The target is the HTH crp-type domain-containing protein from Prochlorococcus.

Target sequence: MIIPEKQNIDFNNNTILEVKSGILIMESKIKNKKNIVGIINENDVINLTLCNYENIKLIALTNCEIKTIKRGLFFSSTDLLTKSLKRIDQLEKLLLIRDIKKSEEKLKEFLLYLSSIIGLKKDKHIYLNLKEFNFTHKIIGNSISSTRVTVTRNLKILEKKGWLKFKKKGILIPFKDNLPNLN

Starting minibinder sequence: MRRILFFLARALKRAARALAASPNGNSKNSERLFERFQRIFFRFFFRFLERDDDDDDDDDDDR

Here is the predicted structure of the unmutated complex.
Amino acid sequence: MIIPEKQNIDFNNNTILEVKSGILIMESKIKNKKNIVGIINENDVINLTLCNYENIKLIALTNCEIKTIKRGLFFSSTDLLTKSLKRIDQLEKLLLIRDIKKSEEKLKEFLLYLSSIIGLKKDKHIYLNLKEFNFTHKIIGNSISSTRVTVTRNLKILEKKGWLKFKKKGILIPFKDNLPNLN
Amino acid sequence: MRRILFFLARALKRAARALAASPNGNSKNSERLFERFQRIFFRFFFRFLERDDDDDDDDDDDR
């Protein structure tokens, strides 16, 4: 099933999805503040037992191809169960990042994590296609309990320090300082 | 503290491995238990998320 960019995905508390291509985000609204609580991309599996939280939205950031998974198949498949547990690892990582007190360091850790899931290795750099994937400064801020303005400011600080370089559709992060496969 | 989430995550992974290793006829109770445990994990996750939102935006412009 193809979901156009920026569309919401309908689901219930029994829905199990596999993302075949593209990027989904899971958004929670608490006290009128939007929080990104999931970044779900190619080959990820999600079990949406969160339907009892009324302010949860599942949104396609890019054009996505998704597949619904039968409950019986999910619970009998080691591969599907294992893929769904990566969701738990992501939630822990997002909370650990949110615990970082200094906003510059918090942004660095989020960008490294994002690089590990959607980064492209290119020579001695990792390229993040932020604009192509619609990862706006507002969405980045909502992922780490920060504002769009603070994200924009800290990106400029990191560029001035040489930790990243701005490019037309994204950023480059030097590979030597940022290994994407380190947890 | 967030140590509860790490404990729950490890317990959830252990339960998932047990489910995958033993696809027997009484798996419906195990399925329900797995999903109940996952809901508990998310309940704590959202509780911690809510606490973090109180003071995180005051880096430079609090005006």

All structures and binding effects described here are computed, and only experiments could confirm them.

## Round 1: Two phenylalanines

F42->Y + F45->E in the binder is predicted to diminish binding sharply. Both phenylalanines sit on the second helix, F42 against the target's L50, I88 and L91, and F45 against its V37, L91 and L95. The variant cannot be placed reliably, so its contacts are unknown. Burying a charge or hydroxyl among such hydrophobic residues is probably costly.

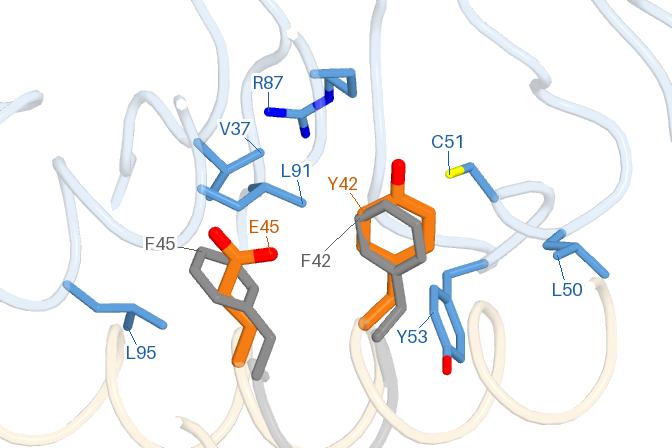
F42->Y + F45->E near target L50, L91 and L95, with old side chains in gray, new ones in orange and target residues in blue. Dashes in these pictures mark polar contacts in a single prediction; a bond that most other predictions lack is treated as absent in the text.

## Round 2: Mostly the first helix

A9->R + L12->A + A20->V + E31->D scores below the starting design. Originally, A9, L12 and A20 touch the target's E92, I88 and T78, respectively, while E31 forms a salt bridge with its R71. Again no dependable bound structure emerges. Shortening L12 and E31 could leave their partners out of reach, though no single substitution can be blamed.

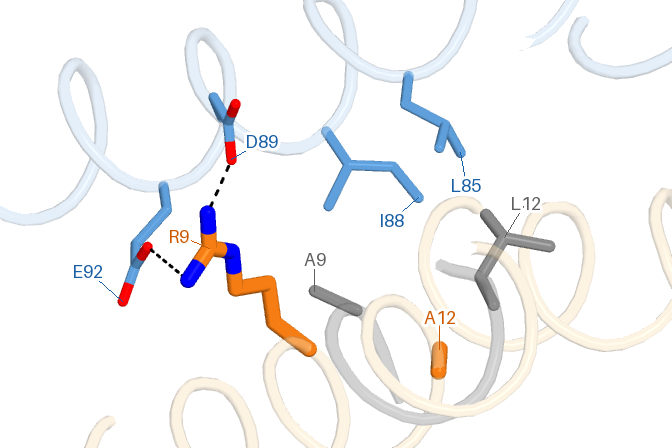
A9->R + L12->A beside target L85, I88, D89 and E92.

## Round 3: Both helices and the tail

L19->V + Q38->S + D53->N + D58->I is predicted to boost binding. V19 keeps leucine's contacts with the target's F75 and L81. S38 gives up a hydrogen bond to target T49 and rests against L50. N53 loses the hydrogen bond to target N35, and position 58 has no lasting partner before or after.

The binder's D52 also gains a salt bridge with target R98. Trimming the acidic tail's charge may help, but the credit is shared, and all four substitutions are carried forward.

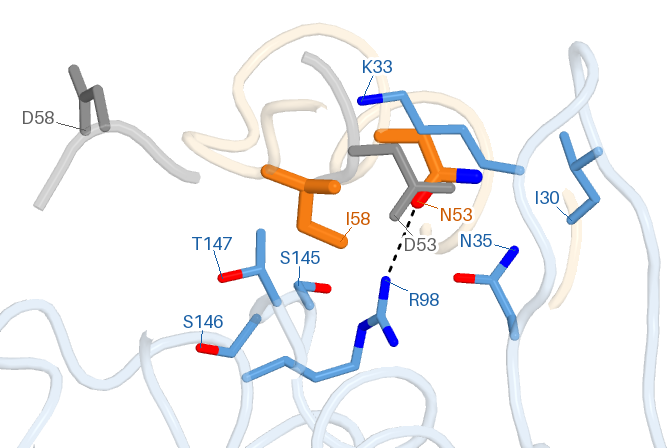
D53->N + D58->I with target K33, N35, R98 and S145.

## Round 4: Positions 31 and 46

E31->H + F46->V is predicted to impair binding severely. H31 still touches the target's F75 but loses the salt bridge with R71. Valine exchanges F46's contacts with target Y53 and I56 for one with I30, and the binder's F42 slips away from target L50 and I88. Losing both a charge pair and hydrophobic coverage plausibly explains the drop.

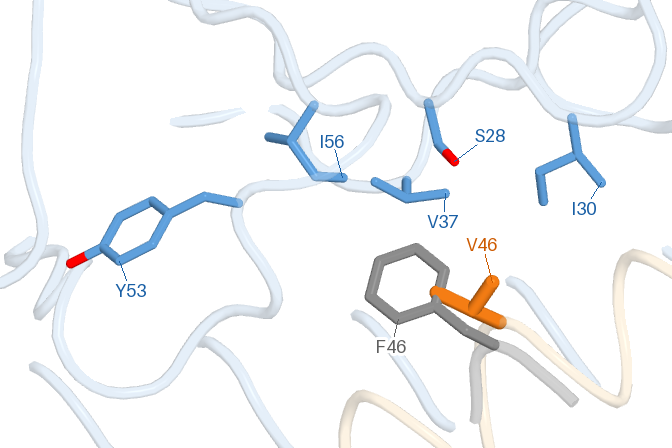
F46->V among target I30, Y53 and I56.

## Round 5: Along the second helix and across to V19

V19->A + F42->N + L49->Y + E50->Y scores far below the best design so far. A19 only grazes the target's F75. N42 hydrogen-bonds to the backbone of target L50 but abandons I88 and L91. Y49 adds hydrogen bonds to target I36 and R98, and Y50 to S28 and N35, while E50's salt bridge with target K31 disappears.

New hydrogen bonds do not guarantee a gain, since polar groups must shed water to form them. Here they apparently fail to offset what is lost.

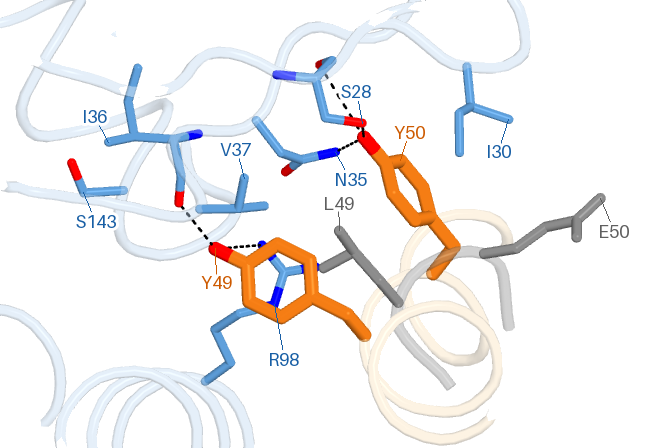
L49->Y + E50->Y near target S28, N35, I36 and R98.

## Round 6: A charge reversal and larger rings

E31->K + F41->Y + F46->W + I58->V is predicted to be harmful. Lysine replaces the salt bridge to the target's R71 with a like charge. Y41 retains target I88 but loses L91 and E92, whereas W46 keeps Y53 and I56 and adds V37. V58 stays unengaged. The contacts make positions 31 and 41 the likelier culprits.

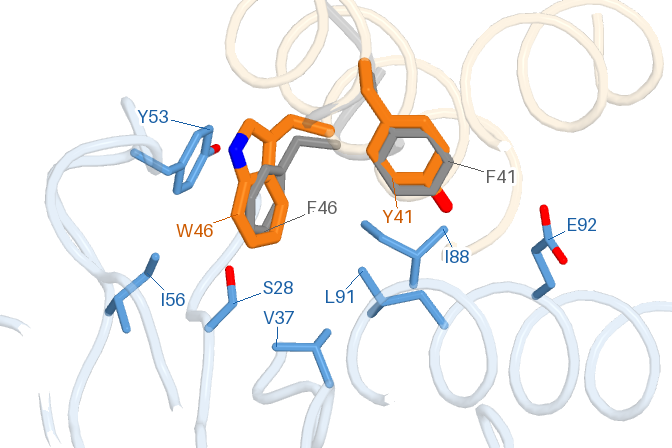
F46->W + F41->Y with target V37, Y53, I56, I88 and L91.

## Round 7: Positions 39 and 46

The predictions put R39->H + F46->I below the best design so far. Like the arginine, H39 merely brushes the target's T49 and L50. I46 holds on to target Y53 but loses I56, and the salt bridge from binder E31 to target R71 also disappears. Isoleucine, like valine, branches close to the backbone, which may fit this spot poorly.

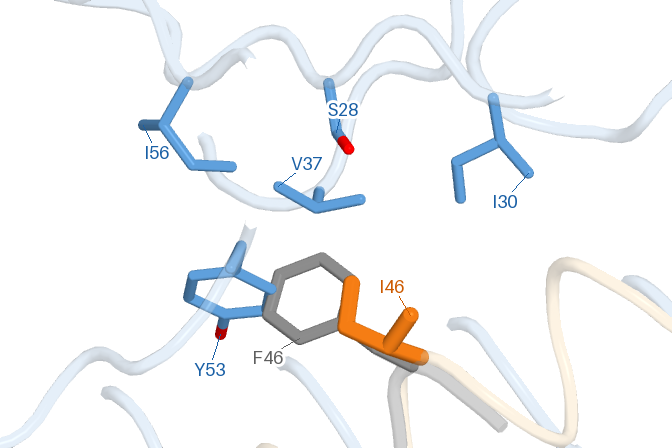
F46->I beside target Y53 and I56.

## Round 8: Positions 35 and 45

A large drop in binding is predicted for E35->M + F45->V. Methionine keeps contact with the target's L50 and F75 and adds T49, but cannot reproduce E35's salt bridge with R71. V45 still meets target L91 and L95 but no longer reaches V37. Either the lost charge pair or the smaller hydrophobic side chain could be responsible.

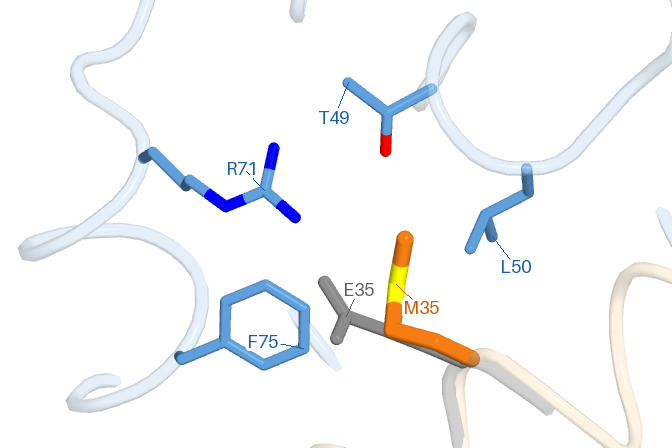
E35->M near target T49, L50, R71 and F75.

## Round 9: Tryptophan and threonine

F46->W + I58->T is predicted to be harmless, with no clear gain, and is not kept. W46 preserves the contacts with target Y53 and I56 and extends to S28 and V37, while T58 finds no stable partner. Tryptophan thus appears tolerable, which suggests that the trouble in round 6 came from the other substitutions.

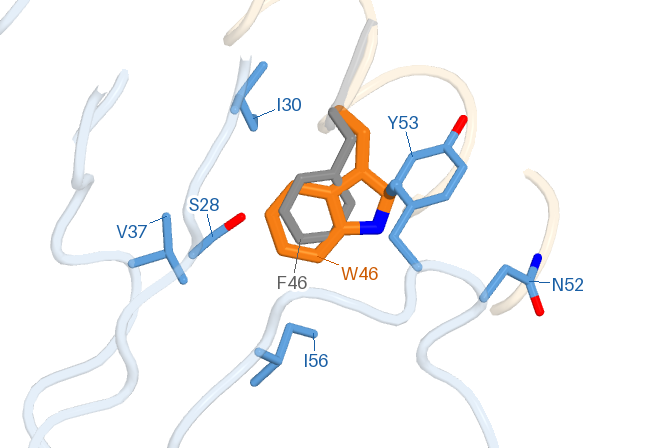
F46->W among target S28, V37, Y53 and I56.

## Round 10: Positions 13 and 59

K13->R + D59->S scores about level with the best design so far, which stays unchanged. R13 retains lysine's contact with the target's L85 and its salt bridge with D89, and adds one with E92. S59 loses a faint contact with target T147. Elsewhere, the bridge from binder D52 to target R98 is lost, so gains and losses may cancel.

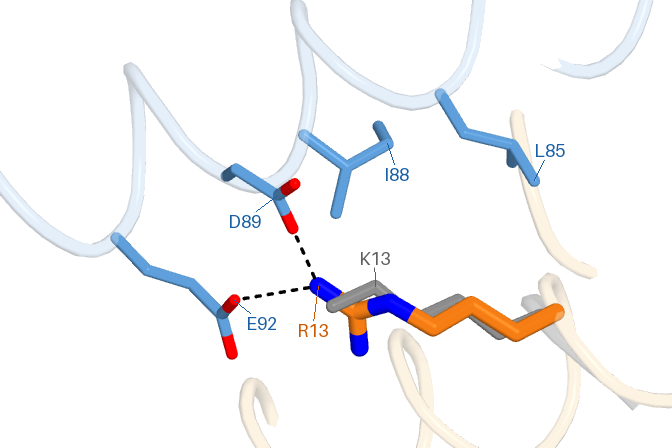
K13->R beside target L85, D89 and E92.

## Round 11: Histidine and arginine

F42->H + E50->R is predicted to improve binding, and both substitutions are carried forward. H42 keeps the target's C51 but gives up L50, I88 and L91. R50 stays against target I30 and loses the salt bridge with K31. Meanwhile, binder L12 gains contact with target L85, and binder F48 with target L95.

The contacts at the substituted positions do not explain the gain. A subtle repositioning of the helices or a less negative binder might contribute.

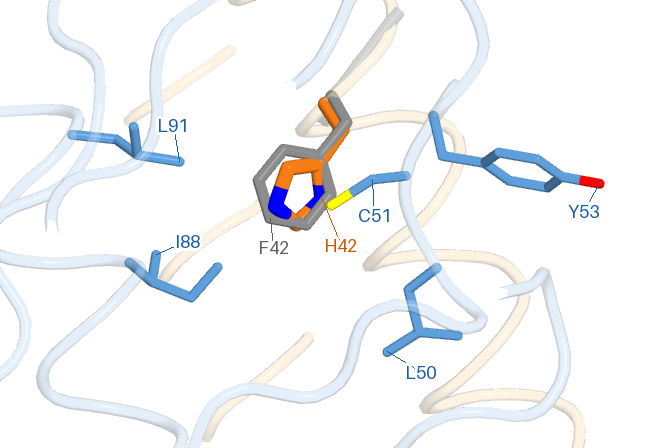
F42->H with target L50, C51, I88 and L91.

## Round 12: Leucine and phenylalanine trade places

F34->L + L49->F is predicted to be very harmful. F34 nestles among the target's L50, F74, F75 and L81, and leucine retains only L50. The binder's V19 also loses target F75. F49 keeps leucine's contacts with target I30, N35 and R98 and adds V37, so the disrupted aromatic cluster around position 34 is the likelier cause.

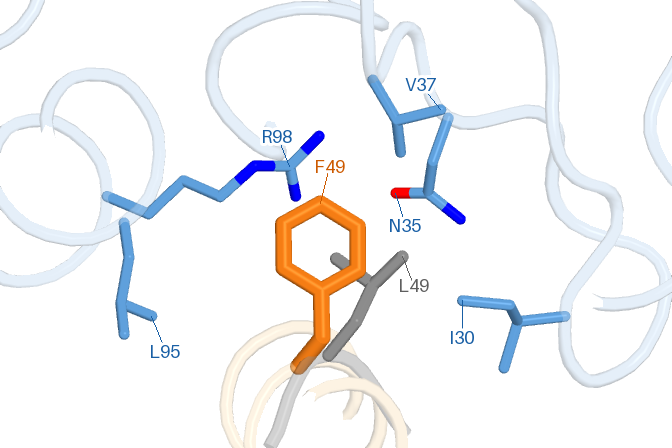
L49->F among target I30, N35, V37 and R98.

## Round 13: Positions 39 and 49

R39->Q + L49->I leaves predicted binding essentially unchanged and is not kept. Q39 lies against the target's L50, as arginine does. I49 maintains contact with target I30, N35 and R98 and adds L95. Both positions seem to accept a replacement that covers similar ground.

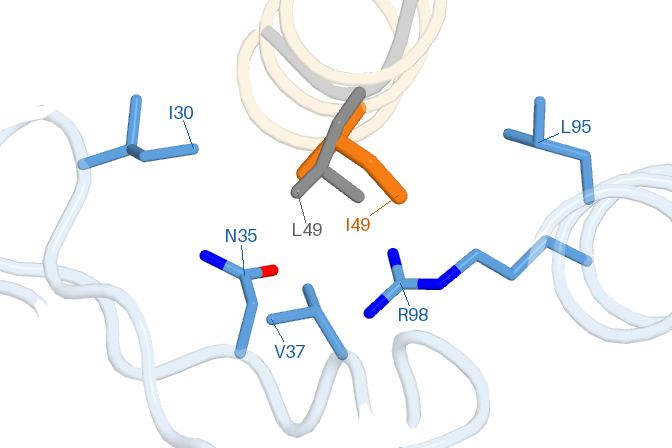
L49->I near target I30, N35, L95 and R98.

## Round 14: Four hydrophobic replacements

F34->M + R39->I + H42->F + D60->F is predicted to diminish binding. Of F34's partners on the target, methionine keeps only L81. I39 loses target L50, and F60 makes no lasting contact. F42 regains target L50, I88 and L91, yet this does not rescue the design. As in round 12, removing the ring at position 34 is a plausible cause.

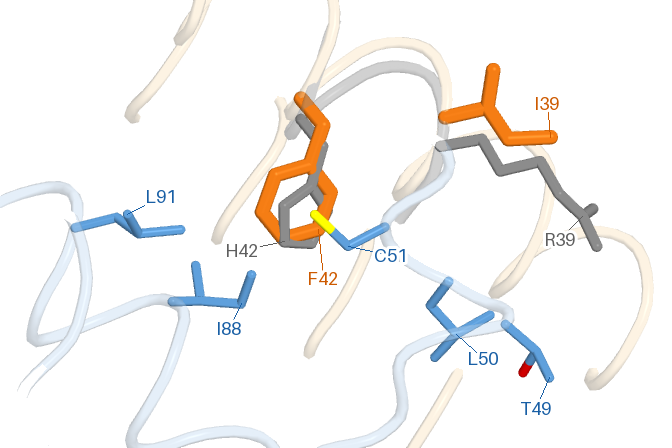
H42->F + R39->I near target T49, L50, I88 and L91.

## Round 15: Positions 46 and 56

F46->L + D56->N is predicted to be helpful, and both substitutions are kept. At this stage F46 touches the target's V37 and I56, whereas L46 meets I30 and Y53. N56 trades a backbone hydrogen bond with target K33 for contact with S145. On the first helix, R2 and F6 gain target L96, and L5 gains target L95.

Leucine suits helices better than valine or isoleucine, which may help it here, although removing another acidic tail residue could matter as much.

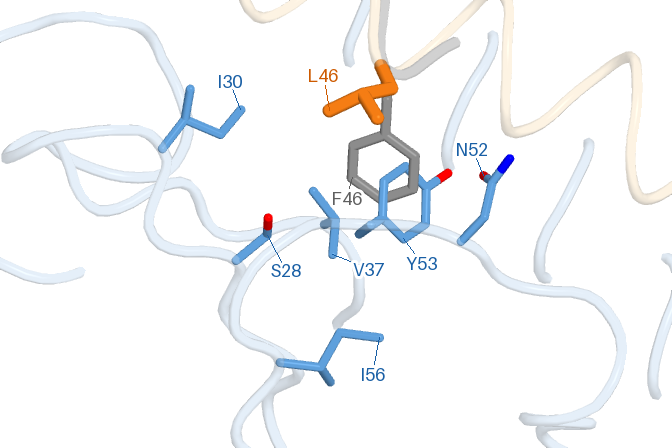
F46->L among target I30, V37, Y53 and I56.

## The final design

The best design overall combines rounds 3, 11 and 15: L19->V + Q38->S + F42->H + F46->L + E50->R + D53->N + D56->N + D58->I. It scores far above the start, with a confidently predicted interface.

Final sequence: MRRILFFLARALKRAARAVAASPNGNSKNSERLFERFSRIFHRFFLRFLRRDNDDNDIDDDDR

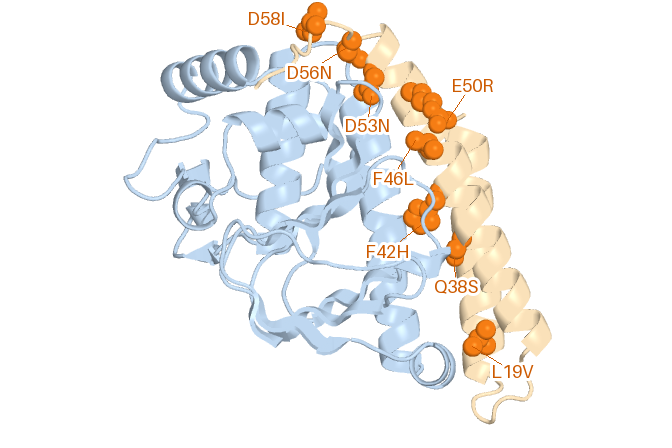
The final complex, with the target in pale blue, the binder in pale orange and side chains that differ from the start as orange spheres.

## What this target wants

The predictions favor hydrophobic coverage of the target helix running from L81 to L96, supplied by binder L5, F6, L12, V19, F41, F45 and F48. They also favor an aromatic ring at binder position 34, beside target F74 and F75. Near target I30 and Y53, leucine suits binder position 46, with phenylalanine and tryptophan also workable, while position 49 accepts leucine or isoleucine. At position 42, the favored design has histidine, which ends up hydrogen-bonded to target Y53.

Charge pairs border this surface. The preferred designs keep binder E31 and E35 facing target R71, binder R2 facing target D99, and a positive residue at position 13 facing target D89.

Substitutions arrive in groups, so individual effects remain inferences. Still, the predictions argue against removing the glutamates that face R71, replacing F34, shrinking or charging F45, and placing valine or isoleucine at position 46. Each predicted improvement removes some negative charge from the binder's C-terminal end, whereas extra hydrogen bonds or salt bridges do not reliably bring a gain.